# Nanobody design against a RelE/ParE family toxin

The target was a type II toxin-antitoxin system RelE/ParE family toxin from the Bacteroidota/Chlorobiota group.

Target sequence: MKVISSQKFEKDLNKFPKITIDRIITKIKDLETGKENLDIRKLKSGSDYRLRVGDYRIIFEYDKLENETVILLHTVIHRKDAYK

Starting nanobody, numbered sequentially along the chain: QVQLQESGGGLVQAGGSLRLSCAASGSISRYPFLTWYRQAPGKQREWVATMFSSGTTFYASSVEGRFTLSRDNAKNTVYLQMNSLKPEDTAVYYCNLSQNGADYWGQGTQVTVSS

Co-folded model of the target and the binder:
């Protein structure tokens, strides 16, 4: 499934250490290829999902673009910031 | 169906420069992620750099400030400019494109940096 980033996602990703950026990019590729055993959960409000990557959460949704289902990346956050 | 071909590898002295190319052909999606990896003998494959479809780039700590990604959309080609090369940069360099539920890999190009 095609993965599309956003300006916010890229800006938020740039805040993290390079080793974390490597891990997140690897998981984005796993998400795009449909790798099994990804820790994905639907968030209760809205249409968003989160993919857990260690202490980080990738926030995304499924959407339609040019009649294809795509994954839209919204942001990436550290779990400590999820409640602030 | 996507085919990737790396080129531009070779033998260079430490402190030298090389420019790698990754040419893509076939059914390229609108929003591909293009990534360079490298693998030295007996080591695990290592992430080097990624270009998002937006043109935003991210680099591994080991190469940041020395390596630069660029692209030529008319040629469907991404370049990796490698400056200030070190012996530890010696590896086979692979480009990878992920789209539509699949990973595509090139055959790799050898980079050898002599001391």
């Amino acid at each position: 499934m095609k993965v599309i980033s956003s300006q916010k996602f890229e800006k938020d990703l740039n805040k993290f250490p390079k080793i974390t950026i490597d891990r997140i990019i690897t998981k984005i590729k796993d998400l795009e290829t449909g790798k099994e055993n990804l820790d994905i959960r639907k968030l209760k409000s809205g249409s968003d999902y989160r993919l857990r990557v260690g202490d980080y959460r990738i926030i995304f949704e499924y959407d339609k673009l040019e009649n294809e289902t795509v994954i839209l990346l919204h942001t990436v956050i550290h779990r400590k910031d999820a409640y602030k | 169906q996507v085919q990737l071909q790396e080129s531009g590898g070779g033998l260079v002295q430490a402190g030298g420069s090389l420019r790698l190319s990754c040419a893509a052909s076939g059914s390229i999606s609108r929003y591909p992620f293009l990534t360079w990896y490298r693998q030295a003998p007996g080591k695990q494959r290592e992430w080097v750099a990624t270009m998002f479809s937006s043109g935003t780039t991210f680099y591994a700590s080991s190469v940041e400030g020395r390596f630069t990604l660029s692209r030529d959309n008319a040629k469907n080609t991404v370049y990796l400019q490698m400056n200030s090369l070190k012996p530890e940069d010696t590896a086979v360099y692979y480009c990878n494109l992920s789209q539509n539920g699949a990973d595509y890999w090139g055959q790799g190009t050898q980079v050898t940096v002599s001391s």

All structures and binding outcomes here were predicted from modeled complexes rather than measured.

## 1. Arg30→Lys + Thr50→Leu

In the starting nanobody, the initial parent sequence, Arg30 of CDR1 grazed target Lys2, and Thr50 of CDR2 rested on target Ile25. When both mutations were applied, binding was predicted to weaken.

Lys30 and Leu50 kept the same partners, but binder Phe52 lost its contact with target Phe9. The larger leucine may have nudged this nearby ring, though neither mutation was tested alone.

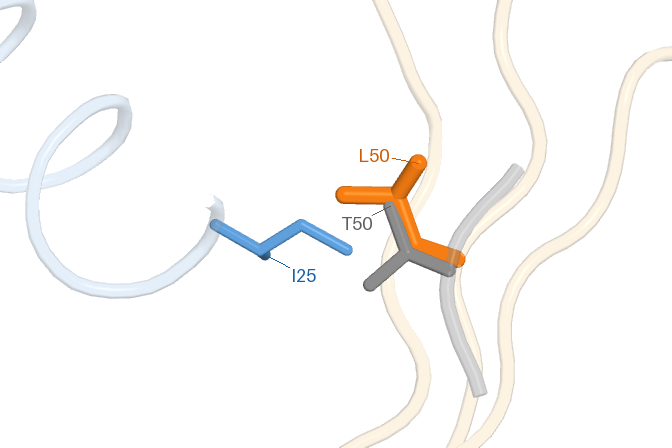
Thr50→Leu beside target Ile25, with the old side chain in gray, the new one in orange and target residues in blue. In every panel, a dashed line is a polar contact in that particular model; the description keeps to bonds found in a majority of the models.

## 2. Ser98→Tyr

Ser98 in CDR3 lay at the edge of target Lys29 and Glu32. In the Ser98→Tyr variant, predicted recognition of the target was much poorer than in the parent sequence.

No reliable binding pose emerged. A large, rigid ring may have been too much for the space beside this target helix.

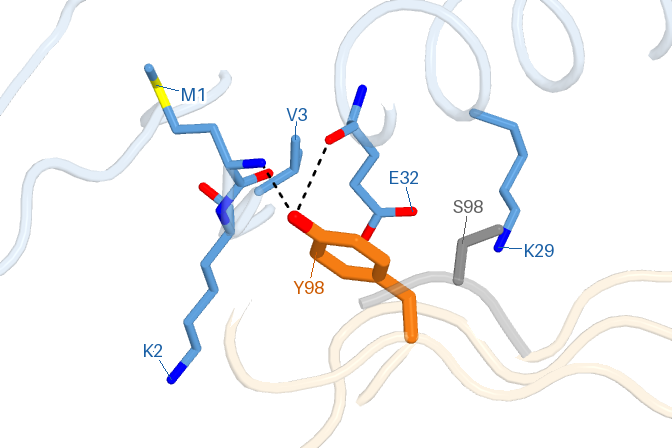
Ser98→Tyr with target Met1, Lys2, Val3, Lys29 and Glu32.

## 3. Ser54→Asn + Asn96→Gln

Ser54 in CDR2 hydrogen-bonded to target Glu10, and Asn96 in CDR3 to target Lys29. Placed in the parent sequence, the pair shifted computed binding sharply for the worse.

The complex could not be modeled with confidence. Both replacements were polar but longer, so either might have spoiled the geometry of a hydrogen bond.

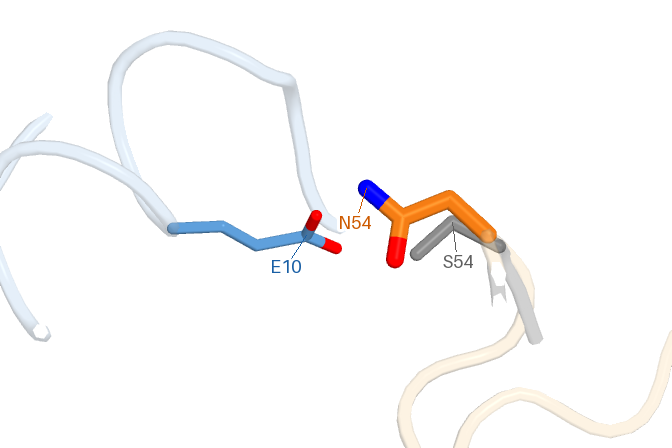
Ser54→Asn near target Glu10, with the variant overlaid on the parent's pose.

## 4. Phe58→Tyr + Gly101→Leu

Phe58 in CDR2 lay against target Leu13, Asn14 and Ile21, while Gly101 in CDR3 brushed target Met1, Glu32 and Thr33. With these mutations, the modeled interaction weakened greatly.

The variant's position on the target was uncertain. Possible causes were a hydroxyl pushed into a largely nonpolar patch, or a bulky side chain where the loop needed glycine.

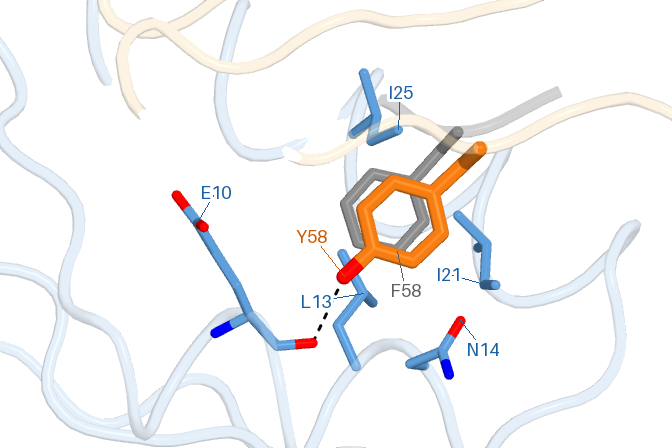
Phe58→Tyr among target Glu10, Leu13, Asn14, Ile21 and Ile25.

## 5. Asn100→Arg

Asn100 in CDR3 made only glancing contact with target Met1, Lys2, Glu32 and Glu68. The Asn100→Arg variant was expected to recognize the target less well than the parent sequence.

Arg100 did form a salt bridge with target Glu68, so the contacts did not explain the decline. Exposed charge pairs often gain little, because both partners must give up water.

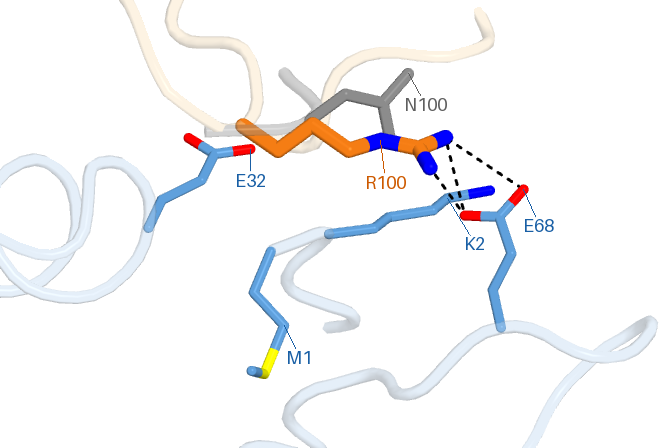
Asn100→Arg with target Met1, Lys2, Glu32 and Glu68.

## 6. Tyr59→Leu + Asn100→Asp

Tyr59 in CDR2 just reached target Lys18, and Asn100 sat loosely near the target's N-terminus, Glu32 and Glu68. Together, the mutations moved predicted binding in a strongly unfavorable direction.

The model gave no dependable pose. Asp100 may have been repelled by the target glutamates, or losing the Tyr59 ring may have unsettled the nanobody itself.

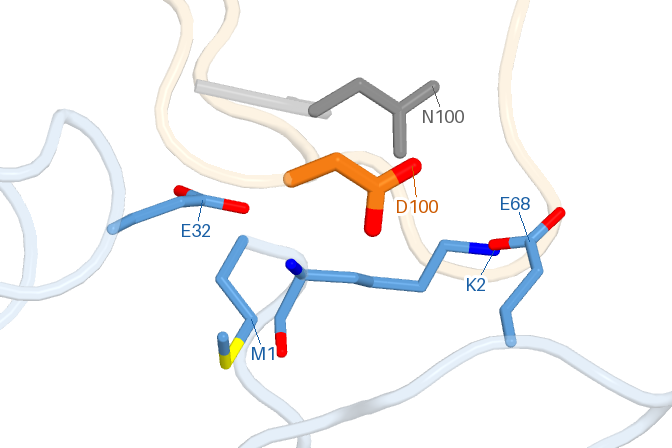
Asn100→Asp near target Met1, Lys2, Glu32 and Glu68, with the variant overlaid on the parent's pose.

## 7. Ser98→Glu

The small Ser98 side chain skimmed target Lys29 and Glu32. When it became glutamate, binding was predicted to weaken.

The pose was too uncertain to assign contacts. Any attraction to target Lys29 may have been outweighed by repulsion from Glu32.

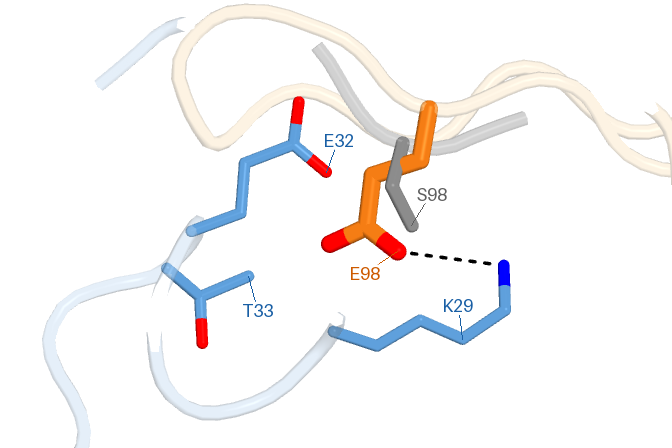
Ser98→Glu with target Lys29, Glu32 and Thr33.

## 8. Thr50→Asp

Thr50 sat against the hydrocarbon side chain of target Ile25. In the Thr50→Asp variant, computed recognition fell far below that of the parent sequence.

No convincing complex formed in the model. Burying a carboxylate against isoleucine would strip away its water without supplying a partner, a likely reason for the loss.

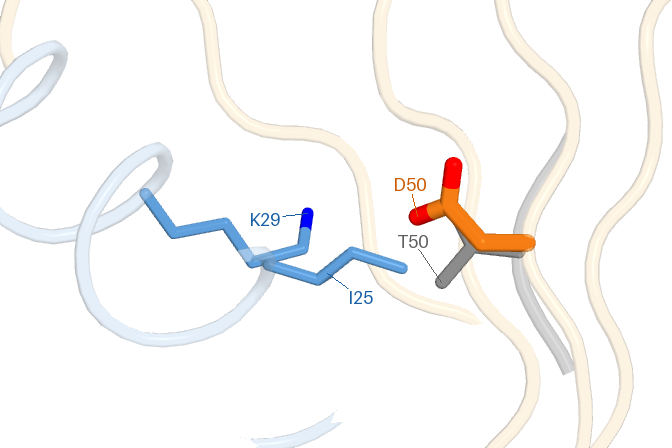
Thr50→Asp with target Ile25 and Lys29.

## 9. Ser98→Asp

Ser98 was only marginally in touch with target Lys29 and Glu32. Introducing aspartate into the parent sequence shifted predicted binding unfavorably.

Asp98 leaned on target Lys29 but brought its negative charge close to Glu32. Together with the glutamate variant, this suggested that the site disfavored acids.

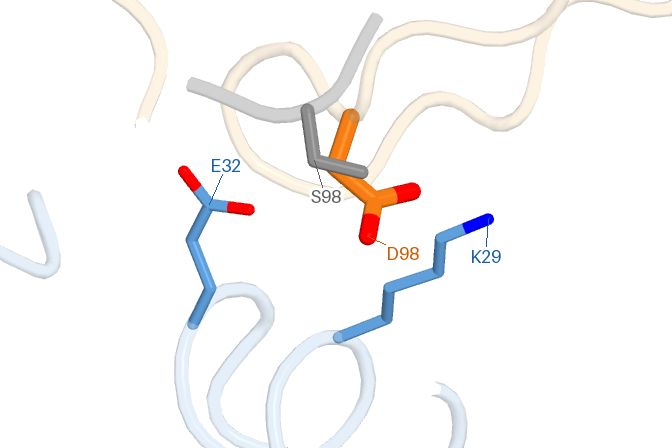
Ser98→Asp with target Lys29 and Glu32.

## 10. Ser54→Arg + Ser98→Leu

Ser54 hydrogen-bonded to target Glu10, while Ser98 made little contact with target Lys29 and Glu32. When both were replaced, binding was predicted to strengthen greatly, and this variant became the parent sequence.

Arg54 stretched along target Ser6, Gln7 and Glu10 and hydrogen-bonded to the backbone of target Ser5, while its own backbone bonded to Glu10. Leu98 settled against target Ile28, Lys29 and Glu32. Binder Ser53 gained packing against target Ile4 and a backbone hydrogen bond to Ser5, and Phe33 replaced Phe52 in contacting that serine.

Arginine's reach probably helped tie CDR2 to the target's first strand, and leucine plausibly supplied nonpolar surface without a charge or a rigid ring. Their separate contributions remained unknown.

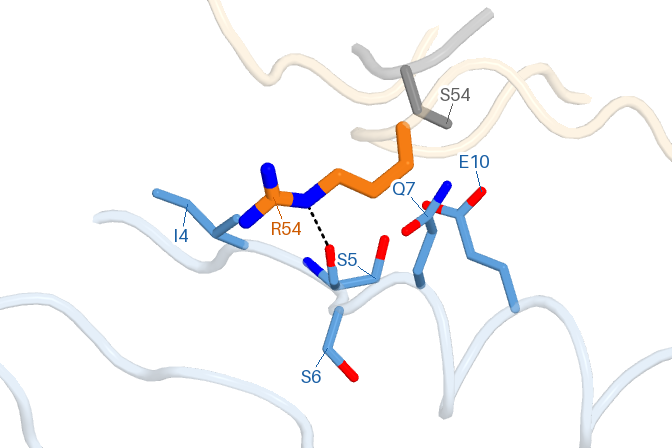
Ser54→Arg with target Ile4, Ser5, Ser6, Gln7 and Glu10.

## 11. Phe33→Tyr + Thr35→Val

In CDR1, Phe33 covered target Val3, Ser5 and Ile28, and Thr35 grazed target Ile25. Predicted recognition by this variant was much poorer than by the new parent sequence.

It had no trustworthy pose. The tyrosine hydroxyl may have crowded a snug, mostly nonpolar site, although removing the Thr35 hydroxyl could also have mattered.

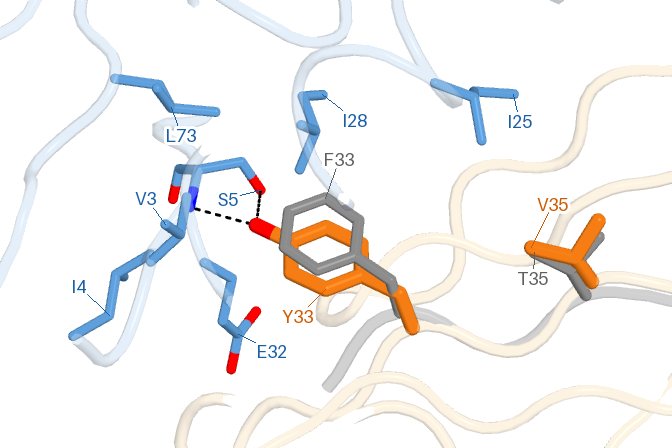
Phe33→Tyr + Thr35→Val with target residues including Val3, Ser5, Ile25 and Ile28.

## 12. Tyr59→Trp + Asn96→Tyr

Tyr59 lightly touched target Lys18, and Asn96 hydrogen-bonded to target Lys29. Placed in the parent sequence, these mutations shifted modeled binding steeply downward.

The docking was left unresolved. Both added bulk, and a ring at position 96 might have displaced the lysine that asparagine had held.

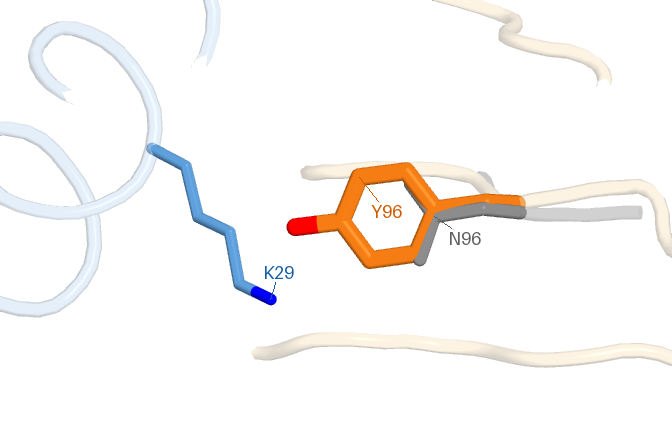
Asn96→Tyr beside target Lys29.

## 13. Arg54→Asn + Phe58→Thr

Arg54 lay along target Ser6, Gln7 and Glu10, with hydrogen bonds to Ser5 and Glu10. Phe58 covered target Leu13, Asn14 and Ile21. With both mutated, binding was expected to weaken substantially.

Asn54 only brushed target Glu10, and Thr58 scarcely reached target Lys18 and Ile21. Binder Ser53 gained a hydrogen bond to Glu10, but Tyr31 lost target Ile4 and Leu65, and Phe33 lost target Val3. Shortening both CDR2 side chains apparently loosened CDR1 as well.

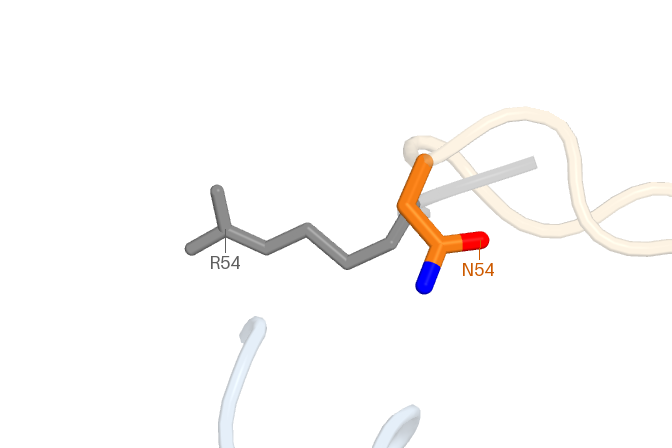
Arg54→Asn, with the parent overlaid on the variant's pose and no target residue near enough to draw.

## 14. Thr56→Ile + Asn100→Asp

Thr56 in CDR2 rested on target Glu10 and hydrogen-bonded to it through both side chain and backbone. Asn100 now bonded to target Lys2 and, through its backbone, to Glu32. The variant's computed recognition was far poorer than that of the parent sequence.

No pose could be assigned confidently. Isoleucine lacked the hydroxyl that had served Glu10, and aspartate again put an acid near Glu32. Either could have been responsible.

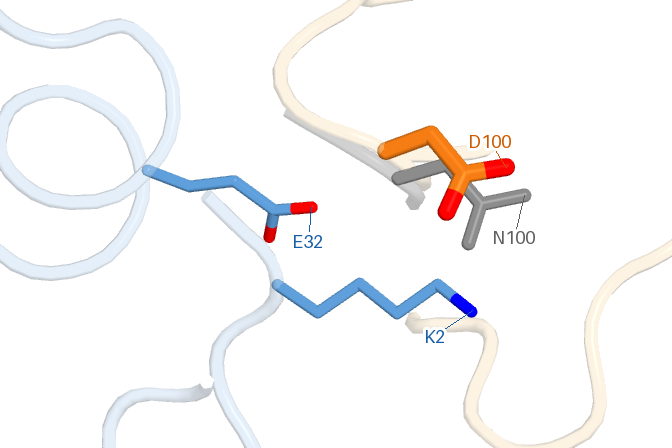
Asn100→Asp with target Lys2 and Glu32.

## 15. Arg54→Leu + Ala102→Asp

Arg54 combined packing on target Ser6, Gln7 and Glu10 with hydrogen bonds to Ser5 and Glu10. Ala102 in CDR3 skimmed target Glu32 and Thr33. The pair shifted predicted binding heavily against the variant.

Leu54 kept the packing but not the hydrogen bonds, and Asp102 found no stable partner. Binder Ser53 lost its hold on target Ile4 and Ser5, though Phe58 gained contact with target Glu10. Packing alone seemed insufficient at position 54, but the added acid may have shared the blame.

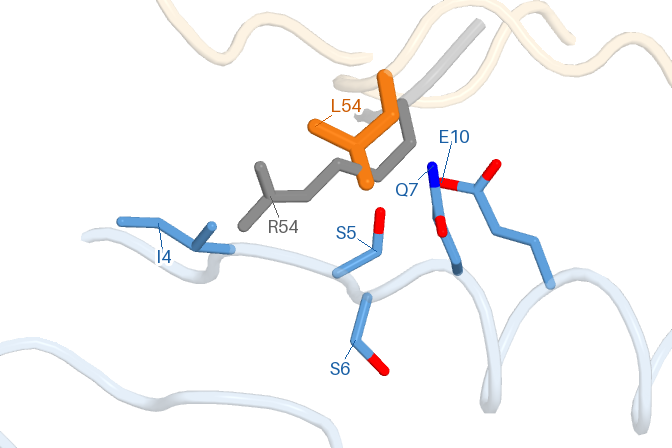
Arg54→Leu with target Ile4, Ser5, Ser6, Gln7 and Glu10.

## 16. Asp103→Glu

Asp103 in CDR3 formed a salt bridge with target Lys29. When it was changed to glutamate, binding was predicted to strengthen, and the mutation was carried into the parent sequence.

Glu103 made the same salt bridge, so no new contact accounted for the gain. Its extra methylene may have let the charges meet with less strain.

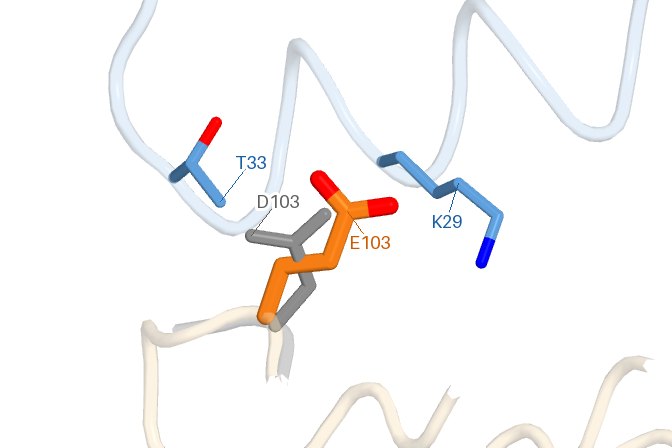
Asp103→Glu with target Lys29 and Thr33.

## 17. Phe52→Tyr + Gly101→Ser

Phe52 in CDR2 nestled among target Phe9, Glu10, Leu13, Ile25 and Ile28, and the Gly101 backbone hydrogen-bonded to target Glu32. In this variant, modeled recognition was much poorer than in the parent sequence.

Its placement on the target was unreliable. The mostly hydrophobic pocket may have had no room for a hydroxyl, or serine may have distorted the CDR3 backbone.

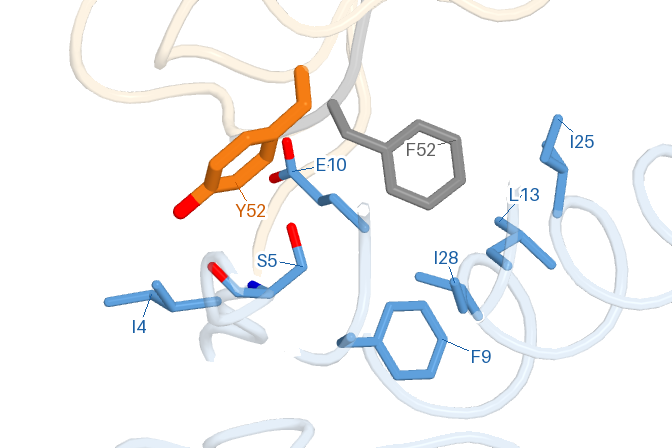
Phe52→Tyr among target residues including Phe9, Leu13, Ile25 and Ile28, with the variant overlaid on the parent's pose.

## 18. Gly55→Thr

Gly55 in CDR2 made only faint contact with target Glu10. Placed in the parent sequence, threonine caused a large unfavorable shift in predicted binding.

Thr55 was just as peripheral, but other contacts moved. Binder Phe33 gained target Ile25 and Thr35 bonded to target Lys29, while Arg30 lost its salt bridge to target Glu66 and Tyr31 left target Ile4 and Leu65. Glycine probably allowed a turn that a β-branched residue could not, with effects reaching CDR1.

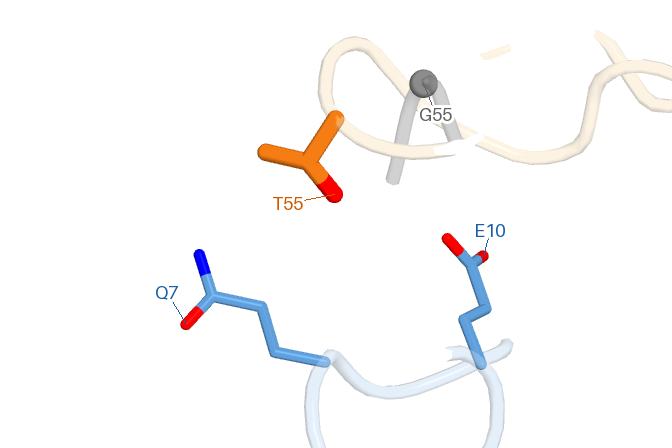
Gly55→Thr near target Gln7 and Glu10.

## The best design

The best design was variant 16, carrying Ser54→Arg + Ser98→Leu + Asp103→Glu. It was predicted to bind far better than the starting nanobody, with a confidently modeled interface.

Final sequence: QVQLQESGGGLVQAGGSLRLSCAASGSISRYPFLTWYRQAPGKQREWVATMFSRGTTFYASSVEGRFTLSRDNAKNTVYLQMNSLKPEDTAVYYCNLLQNGAEYWGQGTQVTVSS

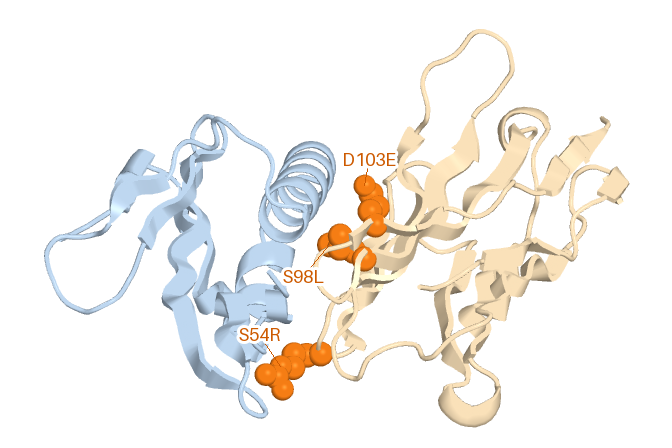
The whole final complex, with the target in pale blue, the binder in pale orange and side chains differing from the start as orange spheres.

## What the predictions favored for this target

The predictions favored nonpolar cover for target Phe9, Leu13, Ile21, Ile25 and Ile28, supplied by binder Phe33, Trp47, Phe52, Phe58 and Leu98, with a small, uncharged Thr50 alongside. Every variant turning one of those phenylalanines into tyrosine fared much worse, though each carried a second mutation.

Around target Ser5 and Glu10, the models favored hydrogen bonding from binder Ser53, a long Arg54 and the Thr56 hydroxyl, with glycine kept at 55. At target Lys29 they preferred binder Glu103 to aspartate and retained Asn96, while Asn100 and Gly101 held target Lys2 and Glu32. At the rim, binder Tyr31 covered target Ile4 and Leu65, and Arg30 and Glu64 paired with target Glu66 and Lys18, respectively.

The clearest things to avoid were an acid at binder position 50 or 98, tyrosine at 98, arginine at 100 and threonine at 55. Aspartate at 100 or 102 and replacements for Gly101 were also suspect, but appeared only in paired mutations.